# Reshaping a nanobody against a Bacillus PemK domain protein

The target was a PemK domain protein from Bacillus. The site lay across a helix and its trailing loop near the C-terminus, together with a short strand and its flanking loops from the middle of the chain.

Target sequence: MSNHSKGDIWMYHDPDSGKRRPGIIVGYSGPNEFDVTIAKLSSQPPRTKFDLVLENWKEIELIKPSIVRTNKLYTINANRLIFKVGKIEGEQLKWITDSVVNYIIGESH

The binder was a 126-residue nanobody, numbered here sequentially along its chain rather than by an antibody scheme.

Starting sequence: QVQLQESGGGLVQAGGSLRLSCAASERTISDYNVGWFRQGPGKEREFAAAITQFVGSTYYADSVKGRFTISRDNDKNTVYLQMNSLKPDDTAVYYCAANQPTNLRDLYRPGGYGYWGQGTQVTVSS

Folding the sequences together gives this model.
């Protein structure tokens, strides 16, 4: 039984750092899928065109202004998800997922 | 830097259709978000439609949804705005513009775009 969906922002156990980090779910194959793909959130200023500003960070109860690093993708087991912080939907979610796709299919210039 | 040239404007009866073109030179148009803005008599420029770089997702102002369609032909280095079911309120100078904004809000605002065409007049008569 799945209690997470695309566009959700969750605190998760980051396997690389061992720390609790926020991330946005950008992919999973369905409610029976045990793995999710998340894009990293950061409180750092944008550095690349794949760092997208979250204009509604207060509405989703983030402590400080945040970006989504749409080129920093991790596939993790859903049991590493700790608690839901908020949700991004609509045009903002579409814009984030487009940036992930643009990263993957390459702007080689 | 990218250079943009609009064409396809003209006089049309209400209910009619026009297709606007935004031809790019000097750079590849798919490397940019491209927006169409319009400025009616005595009004400020307002957002009509946009197509995003590469993946090509489309966005529309509520006032044109269902009537206008933005598209891109990479082989011709051109973005199009197909305008159907035209109304007198659609009368305006239409501008295409290009950028690579880092936030969604800049897609909708004239100030979010750094490169502009000179505009093409659309006049819809009743």

Nothing was measured at the bench: all structures and effects on binding were computed. Each candidate was made from the best design so far and compared with it.

## D31G/Y108N

D31G/Y108N was predicted to weaken binding. It removed a charge from CDR1 and an aromatic ring from CDR3, but neither the starting design nor this candidate could be placed reliably on the target. No contacts could explain this uncertain comparison, and the starting design was retained.

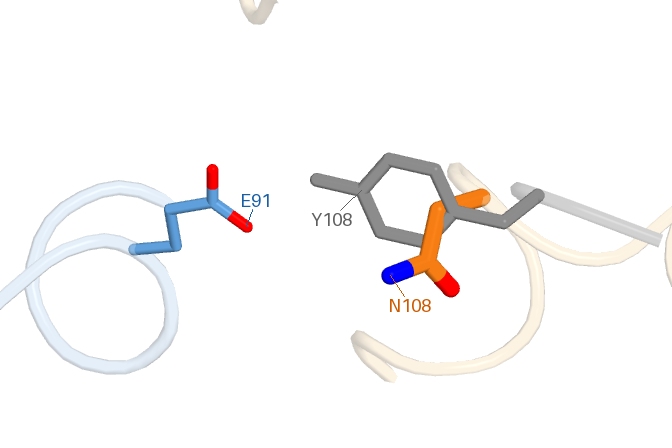
Y108N near target Glu91, with the old side chain in gray, the new one in orange and target residues in blue. Here and below, any dashes link polar atoms that lie close in one sampled model; the description keeps to bonds found in a majority of the models.

## F54W

In the modelled complex, the F54W variant bound more favorably than the starting design. The nanobody now settled into a defined position, with Trp54 of CDR2 lying against target Asn102, Gly106 and His109. The broad indole probably provided an anchor where the helix gives way to loop. The change was kept.

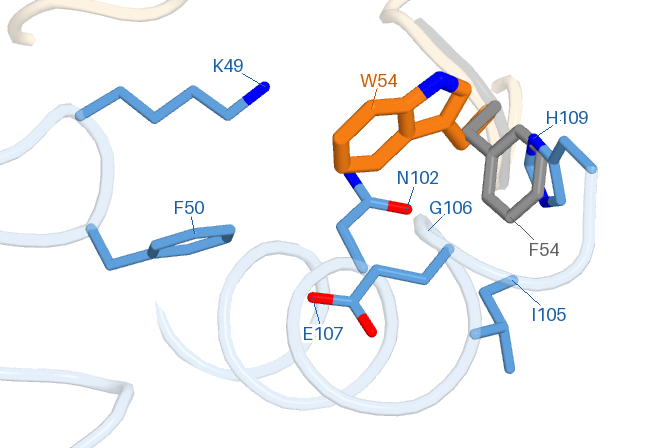
F54W with target residues including Asn102, Ile105, Gly106, Glu107 and His109.

## T102N/R105S

With T102N/R105S in CDR3, the nanobody was expected to bind more strongly. Binder Thr102 had only grazed target Leu52 and Trp95. The asparagine rested against target Pro46, hydrogen-bonded to the backbone of Thr48 and Asp51, and paired main chain to main chain with Val53. Binder Ser105 kept the arginine's backbone hydrogen bond to target Glu55 and added side-chain bonding to it.

Binder Trp54 also reached target Glu107 and binder Asn103 met target Val53, while CDR2's Thr58 and Tyr59 lost contacts with target Lys94. Small polar residues seemed to suit the strand edge, though this candidate could not apportion the credit. Both changes were carried forward.

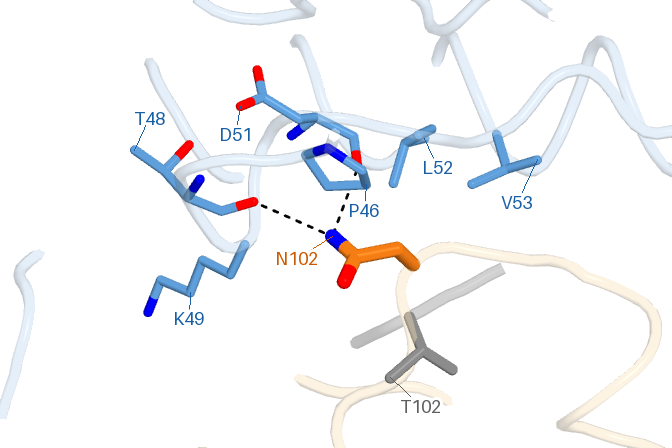
T102N with target Pro46, Thr48, Asp51, Leu52 and Val53.

## S57H

S57H weakened predicted binding. Ser57 in CDR2 had hydrogen-bonded to both Lys94 and Asp98 on the target helix. Histidine leaned on both but bonded only to Asp98, and the added contact apparently did not repay the lost bond. Serine stayed.

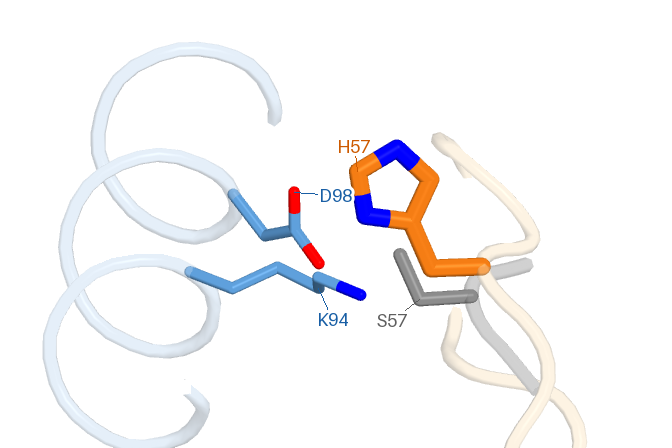
S57H with target Lys94 and Asp98.

## S57R

The S57R variant was computed to bind more favorably than the best design so far. Arginine replaced the serine's hydrogen bonds with a salt bridge to target Asp98 and lay along target Lys94, despite their like charges. Binder Trp54 gained target Ile105, although binder Tyr59 and Tyr108 lost contacts with target Glu91, and binder Leu107 left target Trp95. The ion pair, which a mostly neutral histidine would not supply, plausibly outweighed these costs. Arg57 was kept.

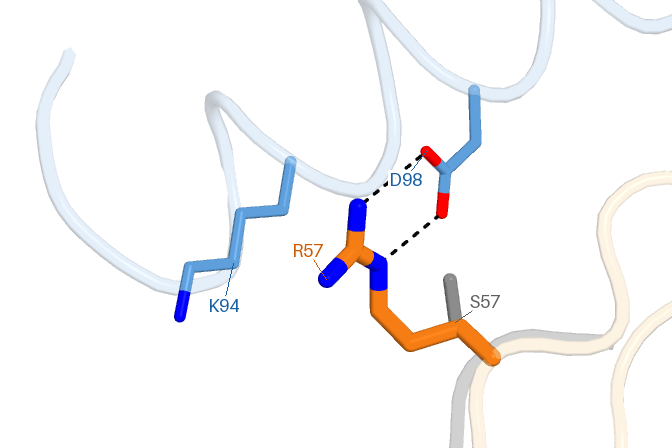
S57R with target Lys94 and Asp98.

## L104G/S105L

Given L104G/S105L, the nanobody was expected to bind far less strongly. Binder Leu104 had nestled against target Glu91 and Trp95, and both it and Ser105 had hydrogen-bonded to target Glu55. The candidate no longer docked reliably. Losing the leucine's bulk, the serine's hydroxyl or both could have unseated CDR3, and the pair was dropped.

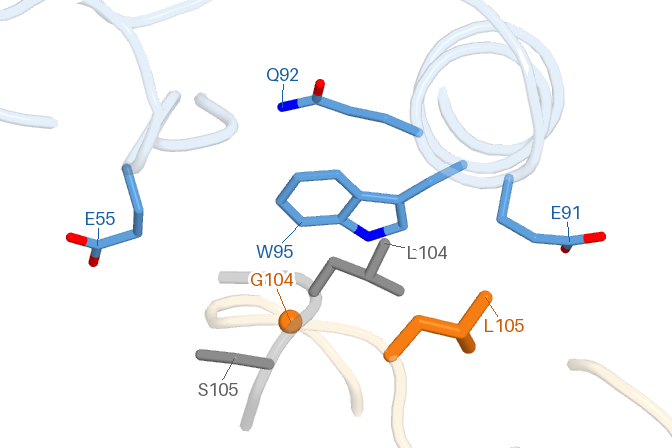
L104G/S105L with target Glu55, Glu91, Gln92 and Trp95.

## L104M

L104M left predicted binding about the same. Methionine covered target Glu91 and Trp95 as leucine had, though the backbone hydrogen bond to target Glu55 disappeared. A flexible, nonpolar side chain of similar size seemed an adequate substitute, but with no gain, leucine remained.

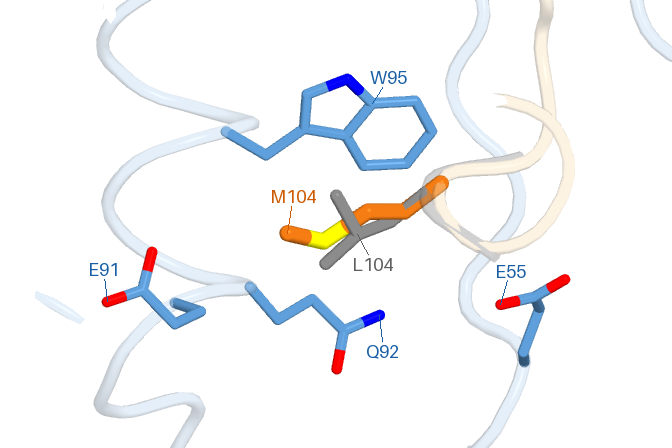
L104M with target Glu55, Glu91, Gln92 and Trp95.

## V55Y

In the model, the V55Y variant bound less favorably than the best design so far. Val55 in CDR2 had sat against Asp98 and Val101 on the target helix. Tyrosine preserved the Asp98 contact and the backbone hydrogen bond to target Asn102 but lost Val101. The ring was probably too large to settle on that small hydrophobic patch, and valine stayed.

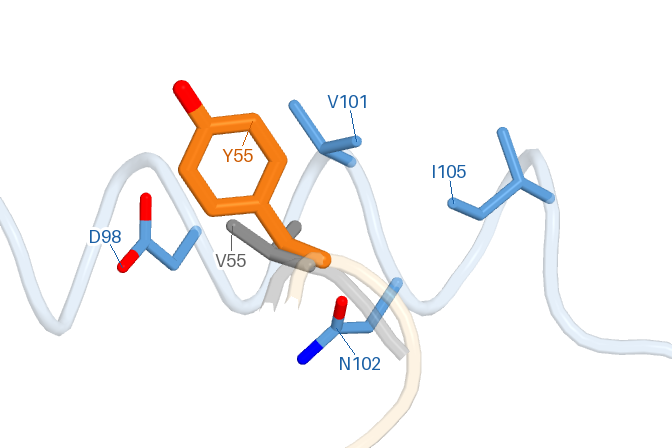
V55Y with target Asp98, Val101, Asn102 and Ile105.

## N103Y

With N103Y, the nanobody was expected to bind about as strongly as before. Binder Asn103 had lain against target Val53 and Glu55, hydrogen-bonding to the latter. Tyrosine touched both without that bond, perhaps compensating with its larger surface. The change was not adopted.

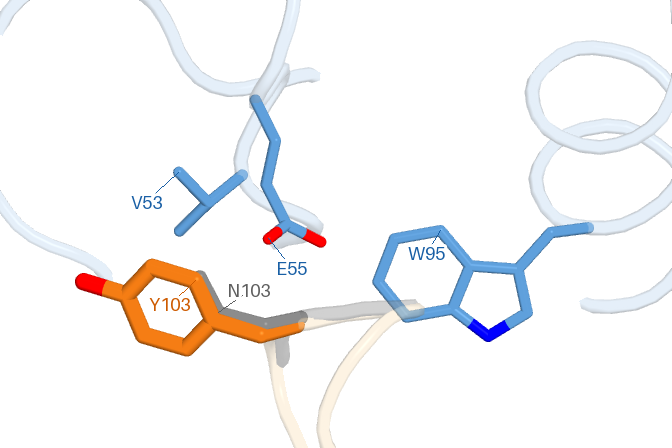
N103Y with target Val53, Glu55 and Trp95.

## N102G

N102G greatly weakened predicted binding and was discarded. Binder Asn102 had engaged target Pro46 and the backbone of Thr48, Asp51 and Val53; glycine lost all of this and made only a backbone hydrogen bond to target Trp95. Even the main-chain pairing went, suggesting that the amide side chain held CDR3 in register with the strand. This single change showed how much the design depended on that asparagine.

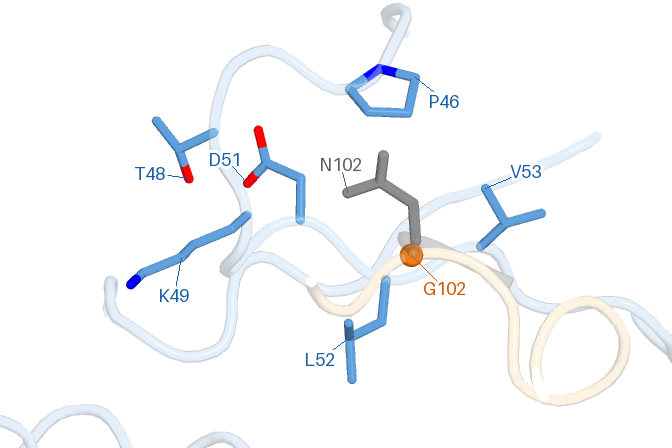
N102G with target Pro46, Thr48, Asp51 and Val53.

## L104Q

The L104Q variant was modelled as binding about as favorably as the best design so far. Glutamine stayed against target Trp95 and hydrogen-bonded to the backbone of target Glu91. Binder residues 104 and 105 lost their backbone bonds to target Glu55, and binder Pro101 left Trp95. In exchange, binder Arg57 drew against target Asp98 and binder Gln100 against target Lys49. Position 104 apparently tolerated polarity if the side chain had enough reach. Leucine was retained.

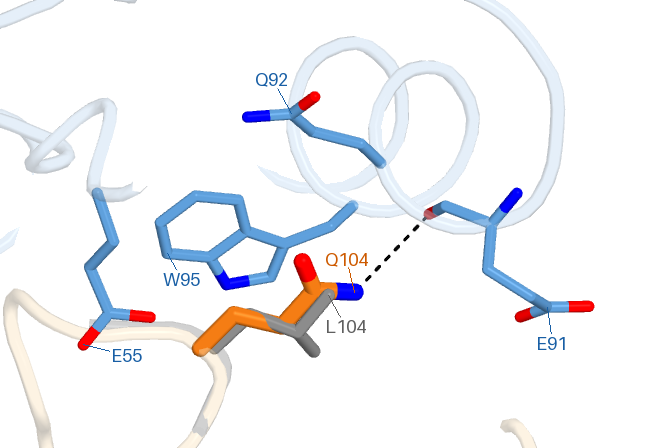
L104Q with target Glu55, Glu91, Gln92 and Trp95.

## W54T/R57N

With W54T/R57N in CDR2, the nanobody was expected to bind far less strongly. Threonine still touched target Asn102 and Ile105 but no longer reached Gly106 or Glu107, while asparagine offered target Asp98 a hydrogen bond in place of a salt bridge. New contacts from binder Thr52 to target Trp95 and Asp98, and from binder Thr58 to target Lys94, did not compensate. Either change could have dominated the loss, and neither was kept.

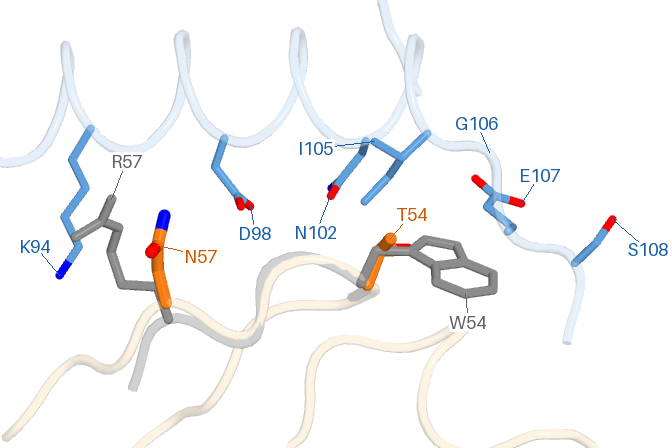
W54T/R57N with target Lys94, Asp98, Asn102, Ile105, Gly106 and Glu107.

## V55R/N103T

V55R/N103T sharply weakened predicted binding and was set aside. Binder Arg55 kept contact with target Asp98 and Val101 and formed a salt bridge to Asp98, but lost the backbone bond to target Asn102. Binder Thr103 still touched target Glu55 but gave up the hydrogen bond to it and the contact with Val53. Binder Trp54 also slipped off target Ile105, while binder Tyr59 regained contact with target Glu91. The blame could not be divided, but an added salt bridge was no guarantee of improvement.

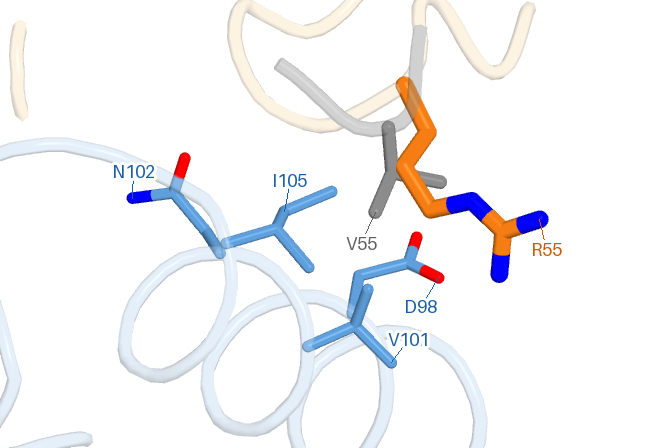
V55R with target Asp98, Val101, Asn102 and Ile105.

## L107Y

In the computed complex, the L107Y variant bound about as favorably as the best design so far. Leu107 in CDR3 had no lasting target contact, whereas tyrosine met and hydrogen-bonded to target Trp95, and binder Tyr108 bonded to target Glu91. However, binder Pro101 lost Trp95 and binder Ser105 lost its backbone bond to target Glu55. The loop seemed merely to have traded contacts, and leucine stayed.

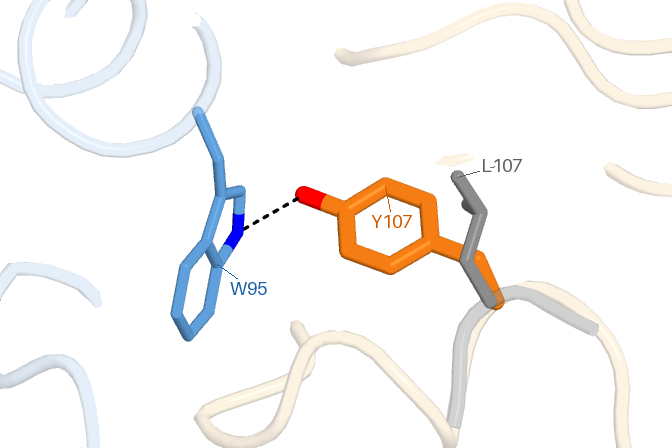
L107Y with target Trp95.

## Q53E/S105A

Carrying Q53E/S105A, the nanobody was expected to bind less strongly. Glu53 in CDR2 kept the glutamine's backbone bond to target Asn102, settled against that residue and added a salt bridge to target Lys49. Binder Ala105 retained the backbone bond to target Glu55 but had no hydroxyl to offer it. That missing hydroxyl was a plausible cause, although a cost from the glutamate could not be excluded. Both changes were dropped.

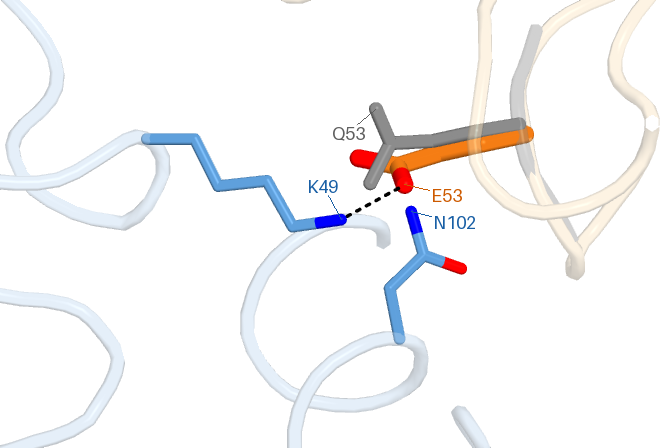
Q53E with target Lys49 and Asn102.

## L104T

L104T weakened predicted binding severely, so leucine remained. Threonine touched target Trp95 but lost Glu91 and the backbone bond to Glu55, and binder Pro101 also left Trp95. Glutamine had shed those last two contacts without penalty, which pointed to Glu91. Leucine, methionine and glutamine all reached it; the short, β-branched threonine did not.

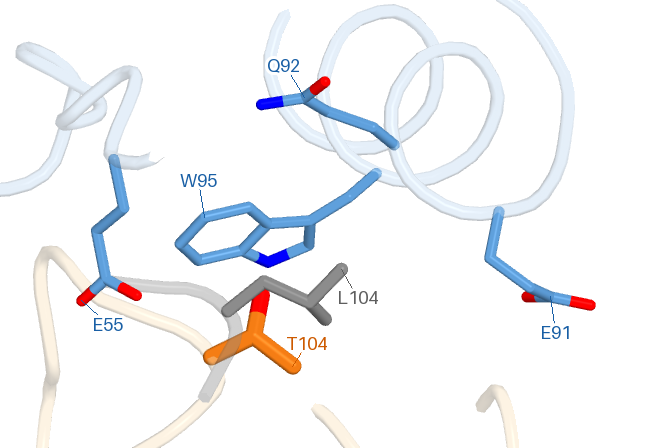
L104T with target Glu55, Glu91, Gln92 and Trp95.

## N103R

The N103R variant was predicted to bind more favorably than the best design so far and replaced it. Arginine lay against target Val53 and Glu55 as asparagine had, but without the hydrogen bond or any salt bridge, so direct contacts did not explain the gain. Longer-range attraction to the acidic Glu55 may have helped, which would fit the neutral tyrosine's lack of benefit.

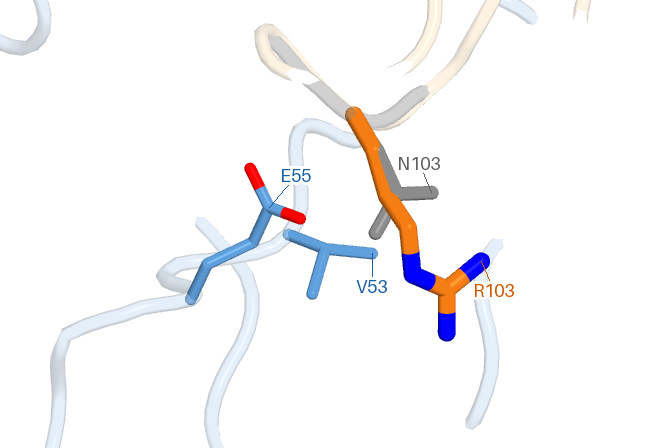
N103R with target Val53 and Glu55.

## P101R/R109P

With P101R/R109P in CDR3, the nanobody was expected to bind far less strongly. Binder Pro101 had rested on target Trp95, which arginine only brushed, and position 109 had no persistent target contact before or after. Binder Leu107 gained Trp95 and binder Leu104 made a backbone bond to target Glu55, without rescuing the candidate. Removing one proline and introducing another may have disturbed the loop's shape. The pair was not kept.

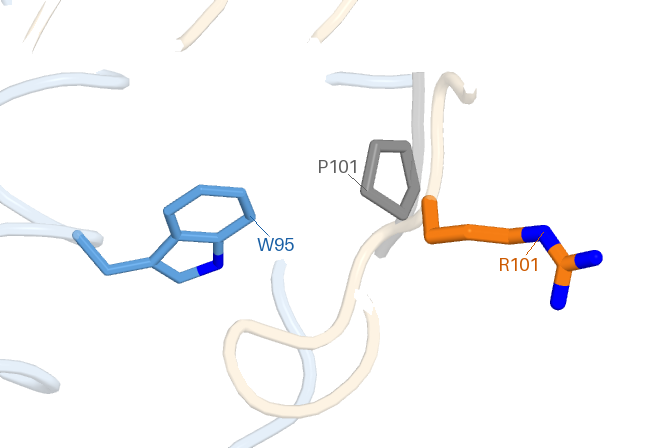
P101R with target Trp95.

## R103I

R103I weakened predicted binding, and arginine stayed. Isoleucine touched the same target residues, Val53 and Glu55, so the contacts alone gave no explanation. The result was consistent with a preference for positive charge beside Glu55, and with a wholly nonpolar, β-branched side chain fitting poorly there.

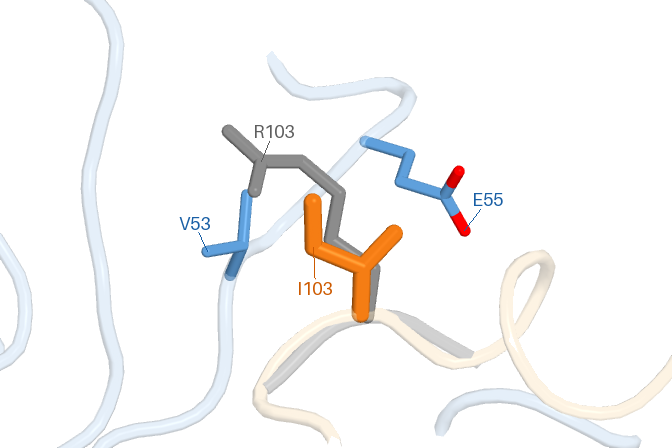
R103I with target Val53 and Glu55.

## The final design

The best design overall carried F54W/S57R/T102N/N103R/R105S. It was predicted to bind far better than the starting nanobody, with a confidently modelled interface.

Final sequence: QVQLQESGGGLVQAGGSLRLSCAASERTISDYNVGWFRQGPGKEREFAAAITQWVGRTYYADSVKGRFTISRDNDKNTVYLQMNSLKPDDTAVYYCAANQPNRLSDLYRPGGYGYWGQGTQVTVSS

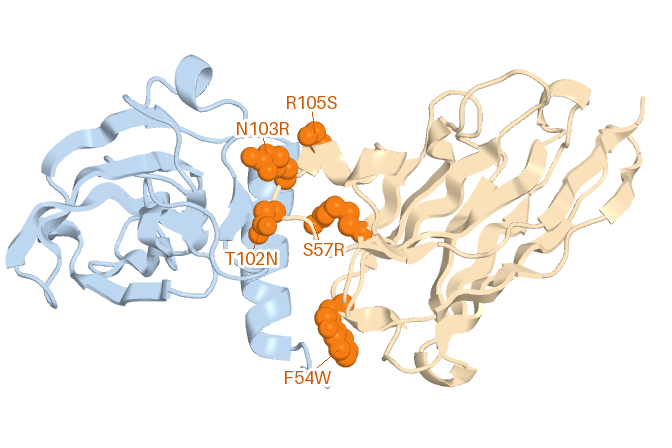
The final complex, with the target in pale blue, the binder in pale orange and side chains that differ from the start as orange spheres.

## What this target wants from a binder

Along the target helix, the predictions favored a CDR2 with a broad aromatic at position 54, where tryptophan covered target Asn102, Ile105, Gly106 and Glu107. They preferred compact valine at 55 against target Val101, and arginine at 57 paired with target Asp98. Backbone bonds from binder 53 and 55 to target Asn102, and a hydrogen bond from binder Tyr59 to target Glu91, completed this side.

In CDR3, they favored asparagine at 102 to engage the target backbone at Thr48, Asp51 and Val53, and arginine at 103 beside target Val53 and Glu55. Position 104 needed enough length to span target Glu91 and Trp95, which leucine, methionine and glutamine all provided. Proline at 101 against target Trp95 and serine at 105 bonded to target Glu55 also seemed worth keeping, though both were changed only in pairs.

The predictions argued against tyrosine at binder position 55, histidine at 57, glycine at 102, isoleucine at 103 and threonine at 104. They also discouraged adding a salt bridge or an aromatic contact at the expense of interactions already in place.